A tyrosine, the only one in the target sequence, marks one end of this site on the hydrogenase maturation factor HypA from a candidate division Zixibacteria bacterium. The starting design, a 73-residue minibinder, paired a short strand with the target strand beside it and laid its first helix against a target helix. All structures and binding effects described here were predicted by computer, not measured.

Target: MCGEIMHELALAESIFHIVEKEMTKYPGSKALKVAIKLGALHEIVPDALQFGFDTMTANTSLAGVQLDIERIPIKGRCRNCGHEIVIEDFVFICPDCFSSDIEMTQGDALEITHLEIE

Starting design: QRRVNNLSDLEEYYRYMSEGREMIDKAMSAAVSIEDFDRLLEEIREEFEEEAPEAMEEFERMLEEAREEFEAQ

Backbone model:
């Protein structure tokens, strides 16, 4: 099974089901937007996640709901020199001292931050 | 417009569903008959329900789809 496409579709499916279940608590309301934080460490392509989610919500009670993806960049702190670094290409090396001893401080978030309803 | 917070844990939900899918895929490869597959699916259902009861409604749908896929082979 191709893992790349399945990751985005599986994640979209999880978001869909969580929102769908939450909406049962608000009969008569309509979901307008679901906001998520997506850490770059998860290697999810945002456009693919967006496409999967939009396709999945079509012709359902969630039709028209907006998925708002906030991408969270990978950041770390060098344990050798203390410098904070932003990792753009999955190169985990301190640009100041060239140490590979990096404490990851950001980039692993995967959460729904809120849902907007009317 | 209203804002709703404290929805289900996305990372945890995604992990349970992914793990459940992997168990089903393994069972589909291992089963030698539909009766054998049904037995494996029931074992998977029981384990999943113990770990993630809040996701059972959707997992039941996943089990049914897998059963249909196996029969179509």
């Amino acid at each position: 099974m191709c893992g790349e496409i399945m990751h985005e579709l599986a994640l979209a499916e999880s978001i869909f089901h969580i929102v769908e279940k939450e909406m049962t608590k608000y009969p008569g309301s309509k979901a307008l937007k679901v906001a998520i934080k997506l850490g770059a460490l998860h290697e999810i392509v945002p456009d693919a996640l967006q496409f999967g989610f939009d396709t999945m919500t079509a012709n359902t009670s969630l039709a028209g709901v907006q998925l708002d993806i906030e991408r969270i960049p990978i950041k770390g702190r060098c344990r050798n020199c203390g410098h904070e670094i932003v990792i753009e290409d999955f190169v985990f090396i301190c640009p100041d001292c060239f140490s590979s001893d990096i404490e990851m401080t950001q980039g692993d978030a995967l959460e729904i931050t809120h849902l907007e309803i009317e | 417009q209203r804002r709703v917070n404290n929805l289900s844990d996305l990372e945890e939900y995604y992990r349970y569903m992914s793990e459940g899918r992997e168990m089903i895929d393994k069972a589909m490869s291992a089963a030698v008959s539909i009766e054998d597959f049904d037995r494996l699916l029931e074992e998977i259902r029981e384990e999943f329900e113990e770990e993630a009861p809040e996701a059972m409604e959707e997992f039941e749908r996943m089990l049914e789809e897998a059963r249909e896929e196996f029969e179509a082979q």

Each trial mutated the parent, meaning the best binder up to that point, and was compared with it.

## Trial 1: E58Q

E58Q left predicted affinity essentially unchanged. In the binder's third helix, E58 had packed against and hydrogen-bonded to target H17, close to the like charge of target E13. Glutamine kept both H17 contacts and removed the charge, suggesting that the repulsion cost little. The starting design remained the parent.

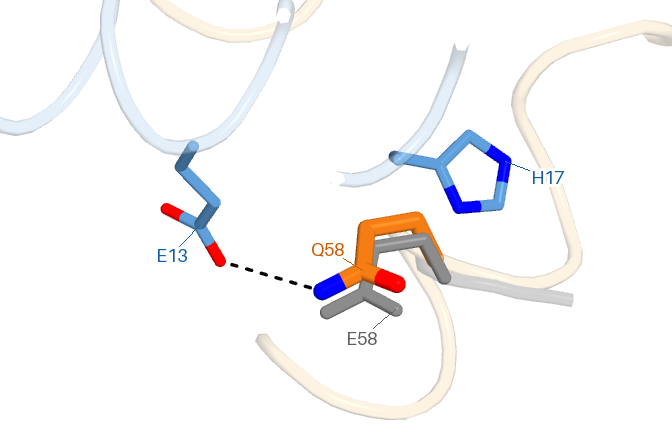
E58Q near target E13 and H17, with the old side chain in gray, the new one in orange and target residues in blue. Throughout, dashed lines are the polar contacts of just the one model drawn; a bond that most other predictions lack is treated as absent in the text.

## Trial 2: V4L, E11H, S18L

Together, V4L, E11H and S18L were predicted neither to boost nor to diminish binding. On the binder's strand, L4 kept valine's contacts with target Y26, L115 and I117 but lost target E22. In the first helix, H11 added packing on target H42 and a backbone hydrogen bond to target L110, while L18 reached target H7 and A10, where serine had no steady partner. None was kept.

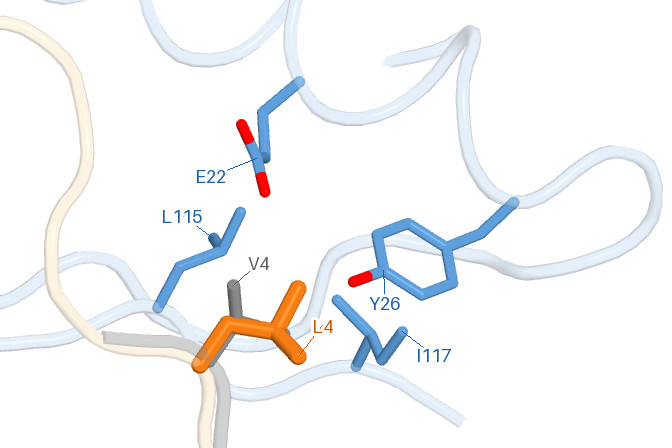
V4L among target E22, Y26, L115 and I117.

## Trial 3: N5D, L7R

With N5D and L7R, predicted affinity decreased, and the pair was dropped. Binder L7, in the loop after the strand, had nestled against target I18, E22, I112, H114 and L115, whereas arginine found no lasting contact. Position 5 only grazed the target either way. Leaving a largely hydrophobic patch uncovered with nothing in return was a plausible cause.

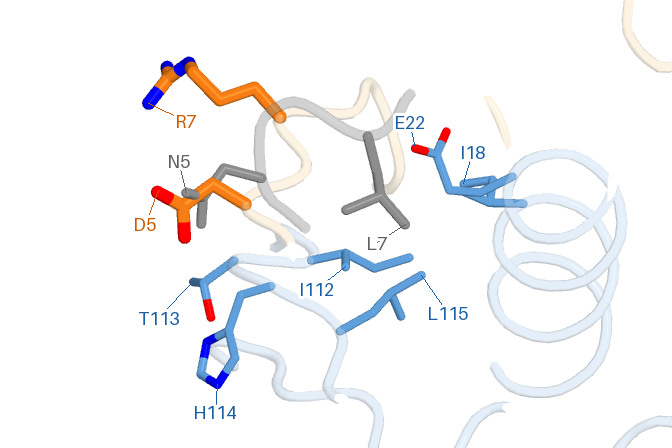
L7R and N5D with target I18, E22, I112, T113, H114 and L115.

## Trial 4: V4L, E11H, E58G

The combination of V4L, E11H and E58G had about the parent's predicted affinity and was not kept. Binder L4 again lost target E22, and binder H11 again reached target H42. Glycine removed the charge near target E13 and held target H17 through its backbone, while binder E57 now packed on that histidine, perhaps standing in for the missing side chain.

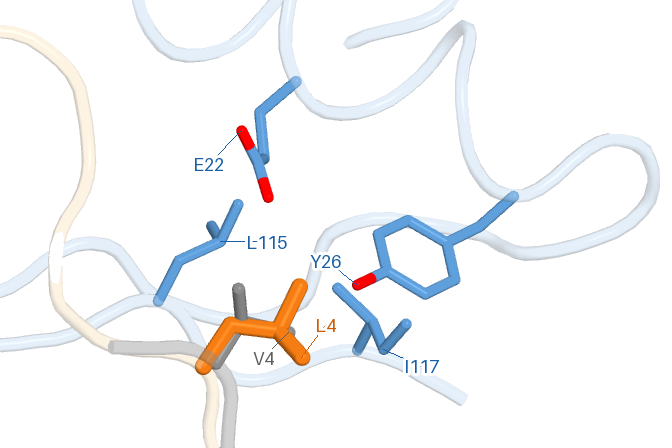
V4L beside target E22, Y26, L115 and I117.

## Trial 5: N5D

N5D alone made no real difference to predicted affinity and was set aside. Like asparagine, aspartate only brushed target T113 and H114. Binder R3 lost its salt bridge to target E116, and binder R2 gained a hydrogen bond to target S29. This result pointed to L7R as the likelier source of the loss in trial 3.

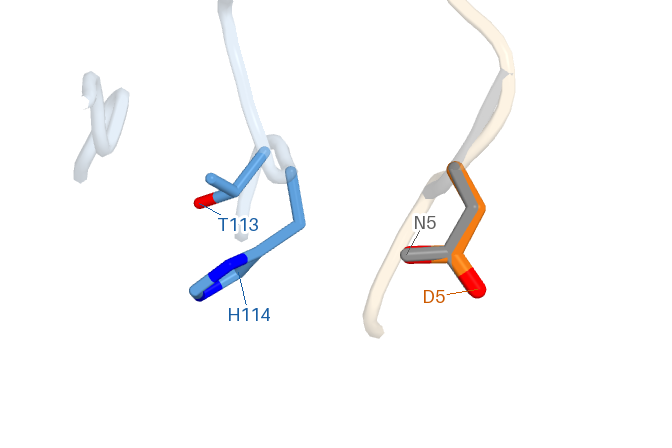
N5D next to target T113 and H114.

## Trial 6: L7I, L10R, Y14L

The design carrying L7I, L10R and Y14L was expected to be a weaker binder and was discarded. Binder L10 had sat among target L11, S14, I15, I18, L110, E111 and I112, but arginine held none of them. The binder shifted, and its L14 took over most of that patch, while I7 made fewer contacts than leucine had. A charge probably suited this greasy groove poorly, though no trial tested L10R alone.

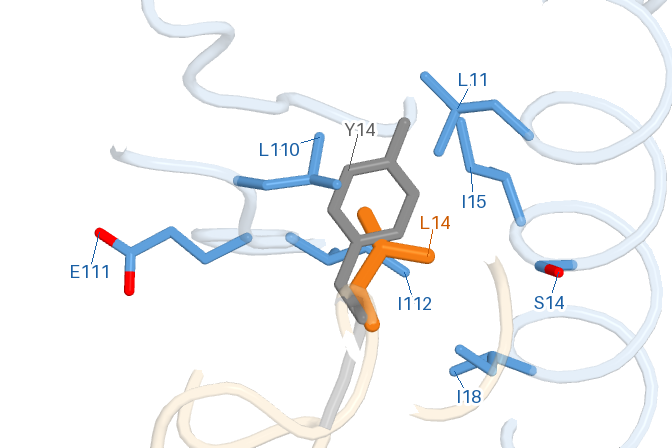
Y14L with target L11, S14, I15, I18, L110, E111 and I112, with the old binder laid onto the new pose.

## Trial 7: Q1H

Predicted affinity held steady with Q1H. At the binder's N-terminus, histidine rested on target L32 just as glutamine had. The salt bridge from binder R3 to target E116 disappeared again without evident cost, so it seemed dispensable. The parent stayed the same.

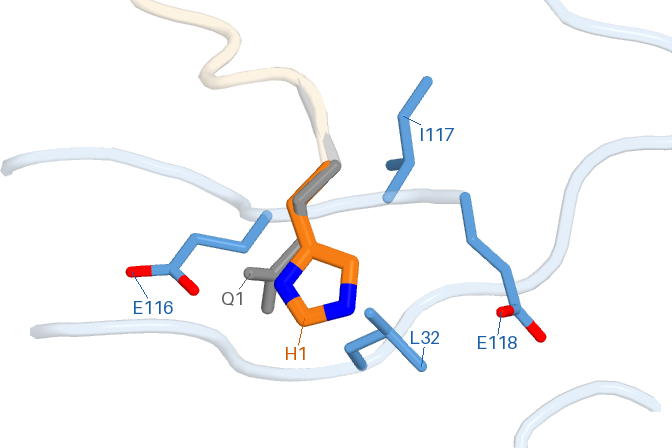
Q1H near target L32, E116, I117 and E118.

## Trial 8: N5D, E11H

Pairing N5D with E11H gave a design expected to bind about as well as the parent. Binder H11 kept glutamate's packing on target L110 and added a backbone hydrogen bond to it, plus contact with target H42. Binder D5 stayed peripheral. The extra contacts brought no net gain, and neither mutation was retained.

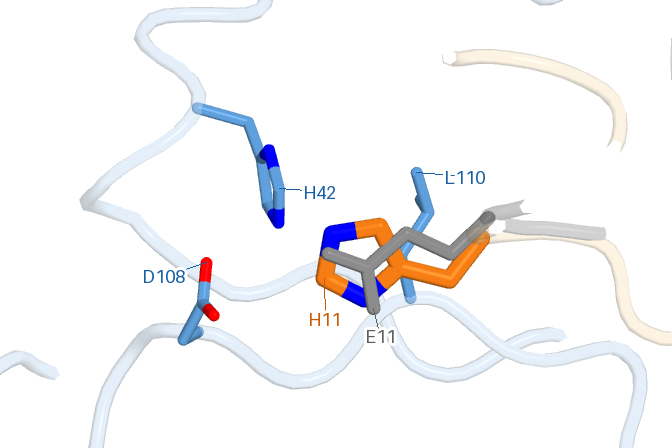
E11H with target H42, D108 and L110.

## Trial 9: S18L, E58G

S18L with E58G was predicted to boost binding, and this design became the parent. Leucine gave the binder's first helix a hydrophobic contact with target H7 and A10 that serine had lacked. Glycine gave up the glutamate's hold on target H17 but also removed its charge near target E13. Binder R21 now packed on target M6, and binder R61 on target F16. Each mutation had been part of a neutral set with V4L and E11H, so neither could be credited alone.

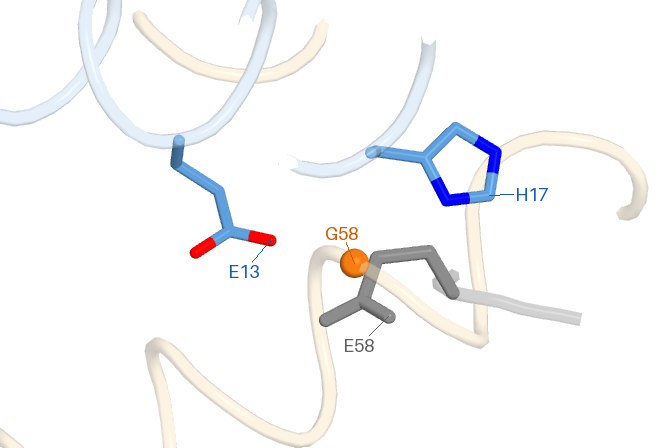
E58G beside target E13 and H17.

## Trial 10: R61Q, E69V

After R61Q and E69V, both in the third helix, predicted affinity was much the same. Glutamine traded arginine's salt bridges to target E13 and E20, and its packing on target F16, for contact with target H17. Binder R21 picked up a bridge to target E13, which may have compensated. Position 69 went from grazing target C2 to no steady contact. Both mutations were left behind.

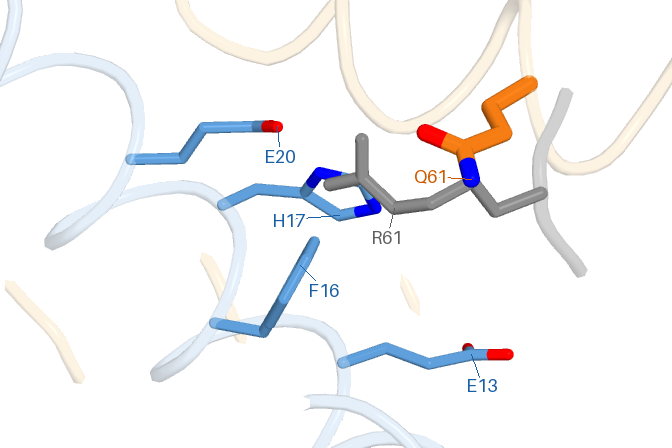
R61Q among target E13, F16, H17 and E20.

## Trial 11: L7S, R61G, Q73G

Predicted affinity was lower with L7S, R61G and Q73G, so the parent was retained. Serine lost all of leucine's packing around target I18, I112 and L115, and glycine at 61 gave up the bridges to target E13 and E20. The binder's last residue had no stable contact in either form. Since those bridges had been expendable in trial 10, the uncompensated loss at position 7 was the stronger suspect.

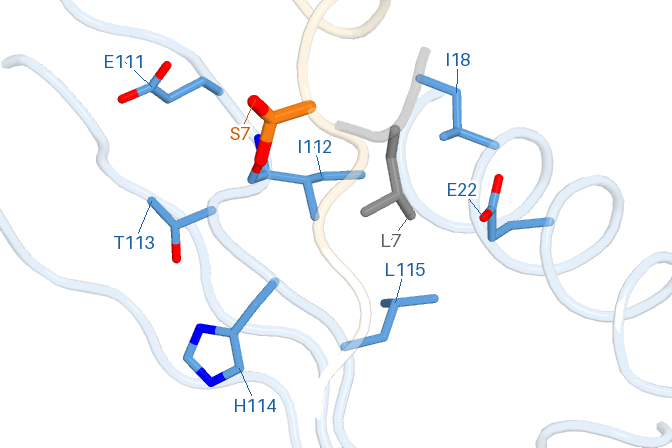
L7S with target I18, E22, E111, I112, T113, H114 and L115.

## Trial 12: L7R, E11H, E71A

Predicted affinity increased with L7R, E11H and E71A, and all three were carried forward. Arginine again abandoned leucine's patch, but this time formed a salt bridge with target E111, and binder S8 made a backbone hydrogen bond with target I112. Binder H11 hydrogen-bonded to both the side chain and backbone of target D108, an acid that the old glutamate would have suited poorly. Position 71 stayed off the interface. Unlike in trial 3, the loop found new partners, which may explain the different result.

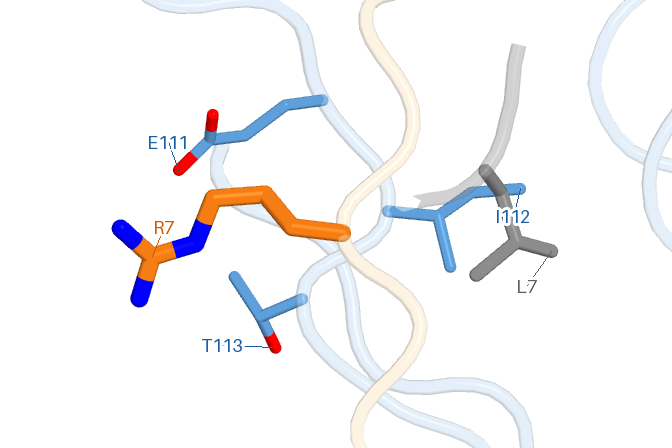
L7R near target E111, I112 and T113, with the old binder laid onto the new pose.

## Trial 13: D25Y

D25Y was expected to make a stronger binder, and it joined the parent. Aspartate, in the first helix, had only skimmed the target's N-terminus. Tyrosine packed on target M1, G3 and M6, its broad ring probably a better match for methionines than a small acid. Nearby, binder I24 gained target M1, and binder R21 gained target L9 and A10.

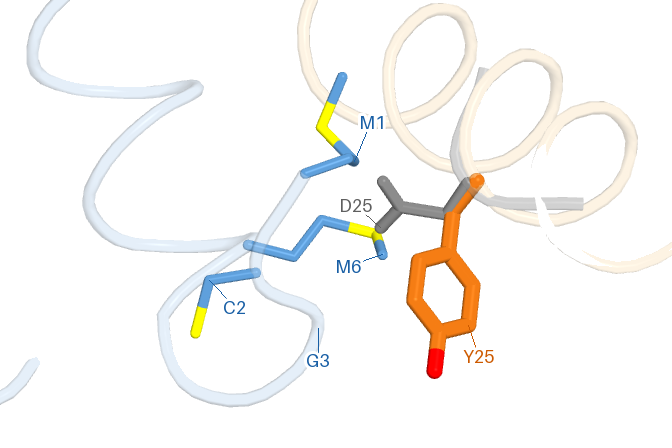
D25Y with target M1, C2, G3 and M6.

## Trial 14: V4L

On its own, V4L sharply decreased predicted affinity and was not adopted. Leucine kept valine's contacts and added packing on target L115, but binder N6 lost its packing on target E22 and L115 and its hydrogen bond to the L115 backbone. V4L had been tolerated in combinations before the loop rearranged, so the longer side chain may have disturbed the newer arrangement.

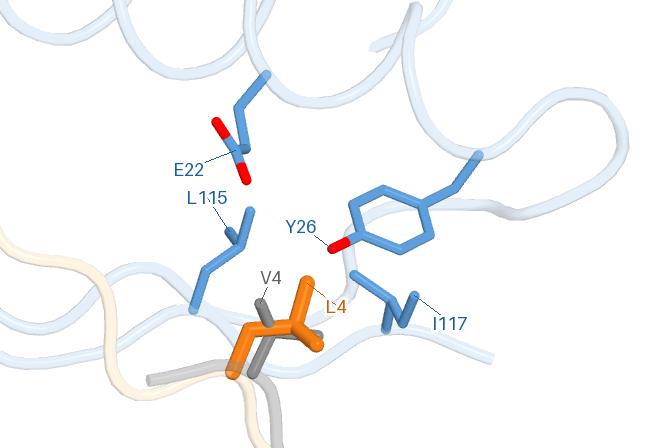
V4L against target E22, Y26, L115 and I117.

## Trial 15: Y14V, I24Q, Y25L

Y14V, I24Q and Y25L were together predicted to diminish binding greatly, and the parent stood. Binder Y14 had covered target H7, A10, L11 and L110, while binder I24 and Y25 had held the target's N-terminal methionines. Shrinking both rings and making I24 polar probably removed too much packing, but the complex could not be modelled reliably, so no new contacts could be assigned.

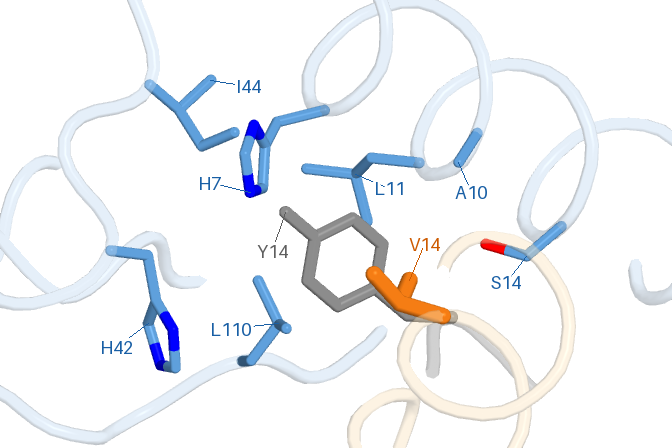
Y14V with target H7, A10, L11, S14, H42, I44 and L110.

## Trial 16: D9F

With D9F, predicted affinity was far lower, and the mutation was dropped. Neither side chain at this loop position did more than brush the target. However, binder N6 lost its hold on target L115, and binder S8 exchanged its backbone-to-backbone bond with target I112 for a different hydrogen bond. Aspartate often caps the start of a helix, so it may have been shaping the binder's loop.

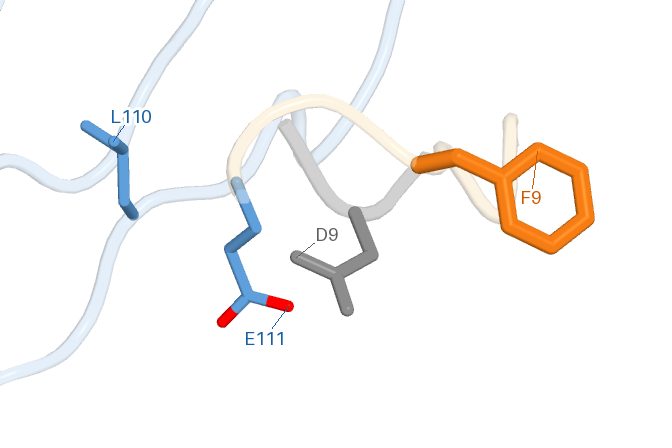
D9F near target L110 and E111.

## Trial 17: R2W, A66Q

R2W plus A66Q yielded what was expected to be a much weaker binder, and neither was kept. Tryptophan preserved the strand's packing and backbone bond with target I117, while position 66 lost only a glancing contact with target M1. Binder Q1 and N6 lost hydrogen bonds to target E116 and L115, respectively, but the contacts did not clearly explain so large a drop.

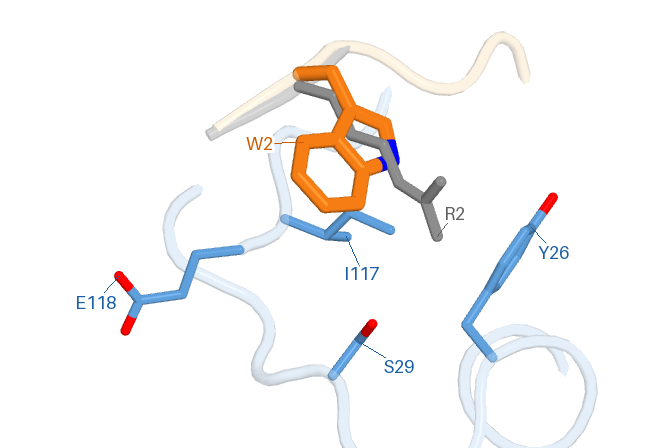
R2W among target Y26, S29, I117 and E118.

## Trial 18: S8I

S8I left predicted affinity about level. Isoleucine kept the loop's backbone bond to target I112 and added packing on target I18, E22 and I112. Binder N6 again let go of target L115, so the new hydrophobic contact may have just offset that loss. Serine stayed in the parent.

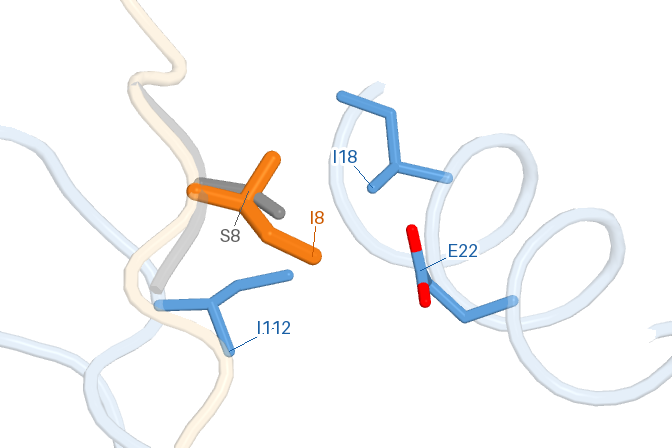
S8I with target I18, E22 and I112.

## Trial 19: E57Y, M62H, E69M

Predicted affinity decreased steeply with E57Y, M62H and E69M, all in the third helix. Tyrosine lost glutamate's salt bridge to target K21 and its packing on target H17. Histidine only skimmed target E13, where methionine had packed, and binder M69 touched target C2 in place of a hydrogen bond to the target M1 backbone. These losses could not be separated, and the set was discarded.

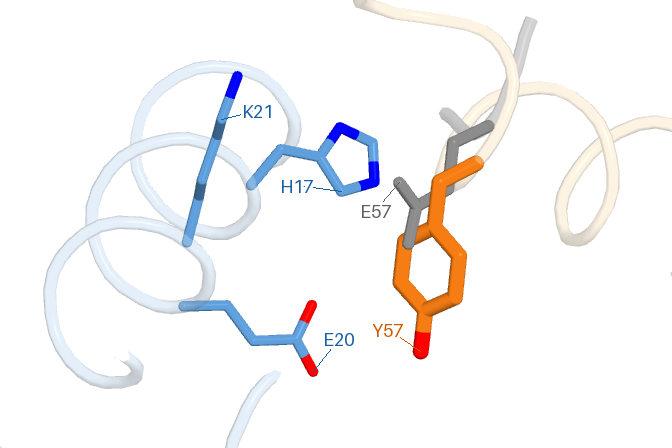
E57Y near target H17, E20 and K21.

## What the target favored

The best design came from trial 13 and carried L7R, H11 in place of E11, S18L, D25Y, E58G and E71A. Its predicted affinity was far higher than the starting design's, and its interface was modelled with confidence.

Final design: QRRVNNRSDLHEYYRYMLEGREMIYKAMSAAVSIEDFDRLLEEIREEFEEEAPEAMEGFERMLEEAREEFAAQ

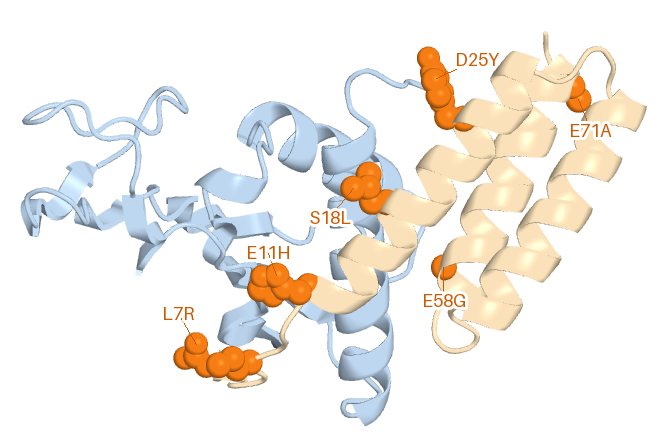
The final complex, with the target in pale blue, the binder in pale orange and side chains that differ from the start as orange spheres.

The predictions favored a binder that paired its backbone with target L110, I112, L115 and I117 and covered the neighboring helix with hydrophobic side chains. Binder L10 filled the groove by target I15, I18 and I112, with binder Y14 and L18 extending the cover toward target H7 and A10. The only gain traced to a single mutation came from an aromatic ring at binder position 25, against target M1 and M6.

Polar residues suited the rim: binder R7 at target E111, H11 at target D108, and E57 at target K21. Removing binder L7 was favored only when the loop gained other contacts. In the final arrangement, the predictions preferred compact valine at binder position 4 and aspartate at 9. They argued against a bulky ring at 9 and, less directly, against a charge at 10, smaller side chains at 14 and 25, and stripping the third helix of its contacts at 57, 62 and 69.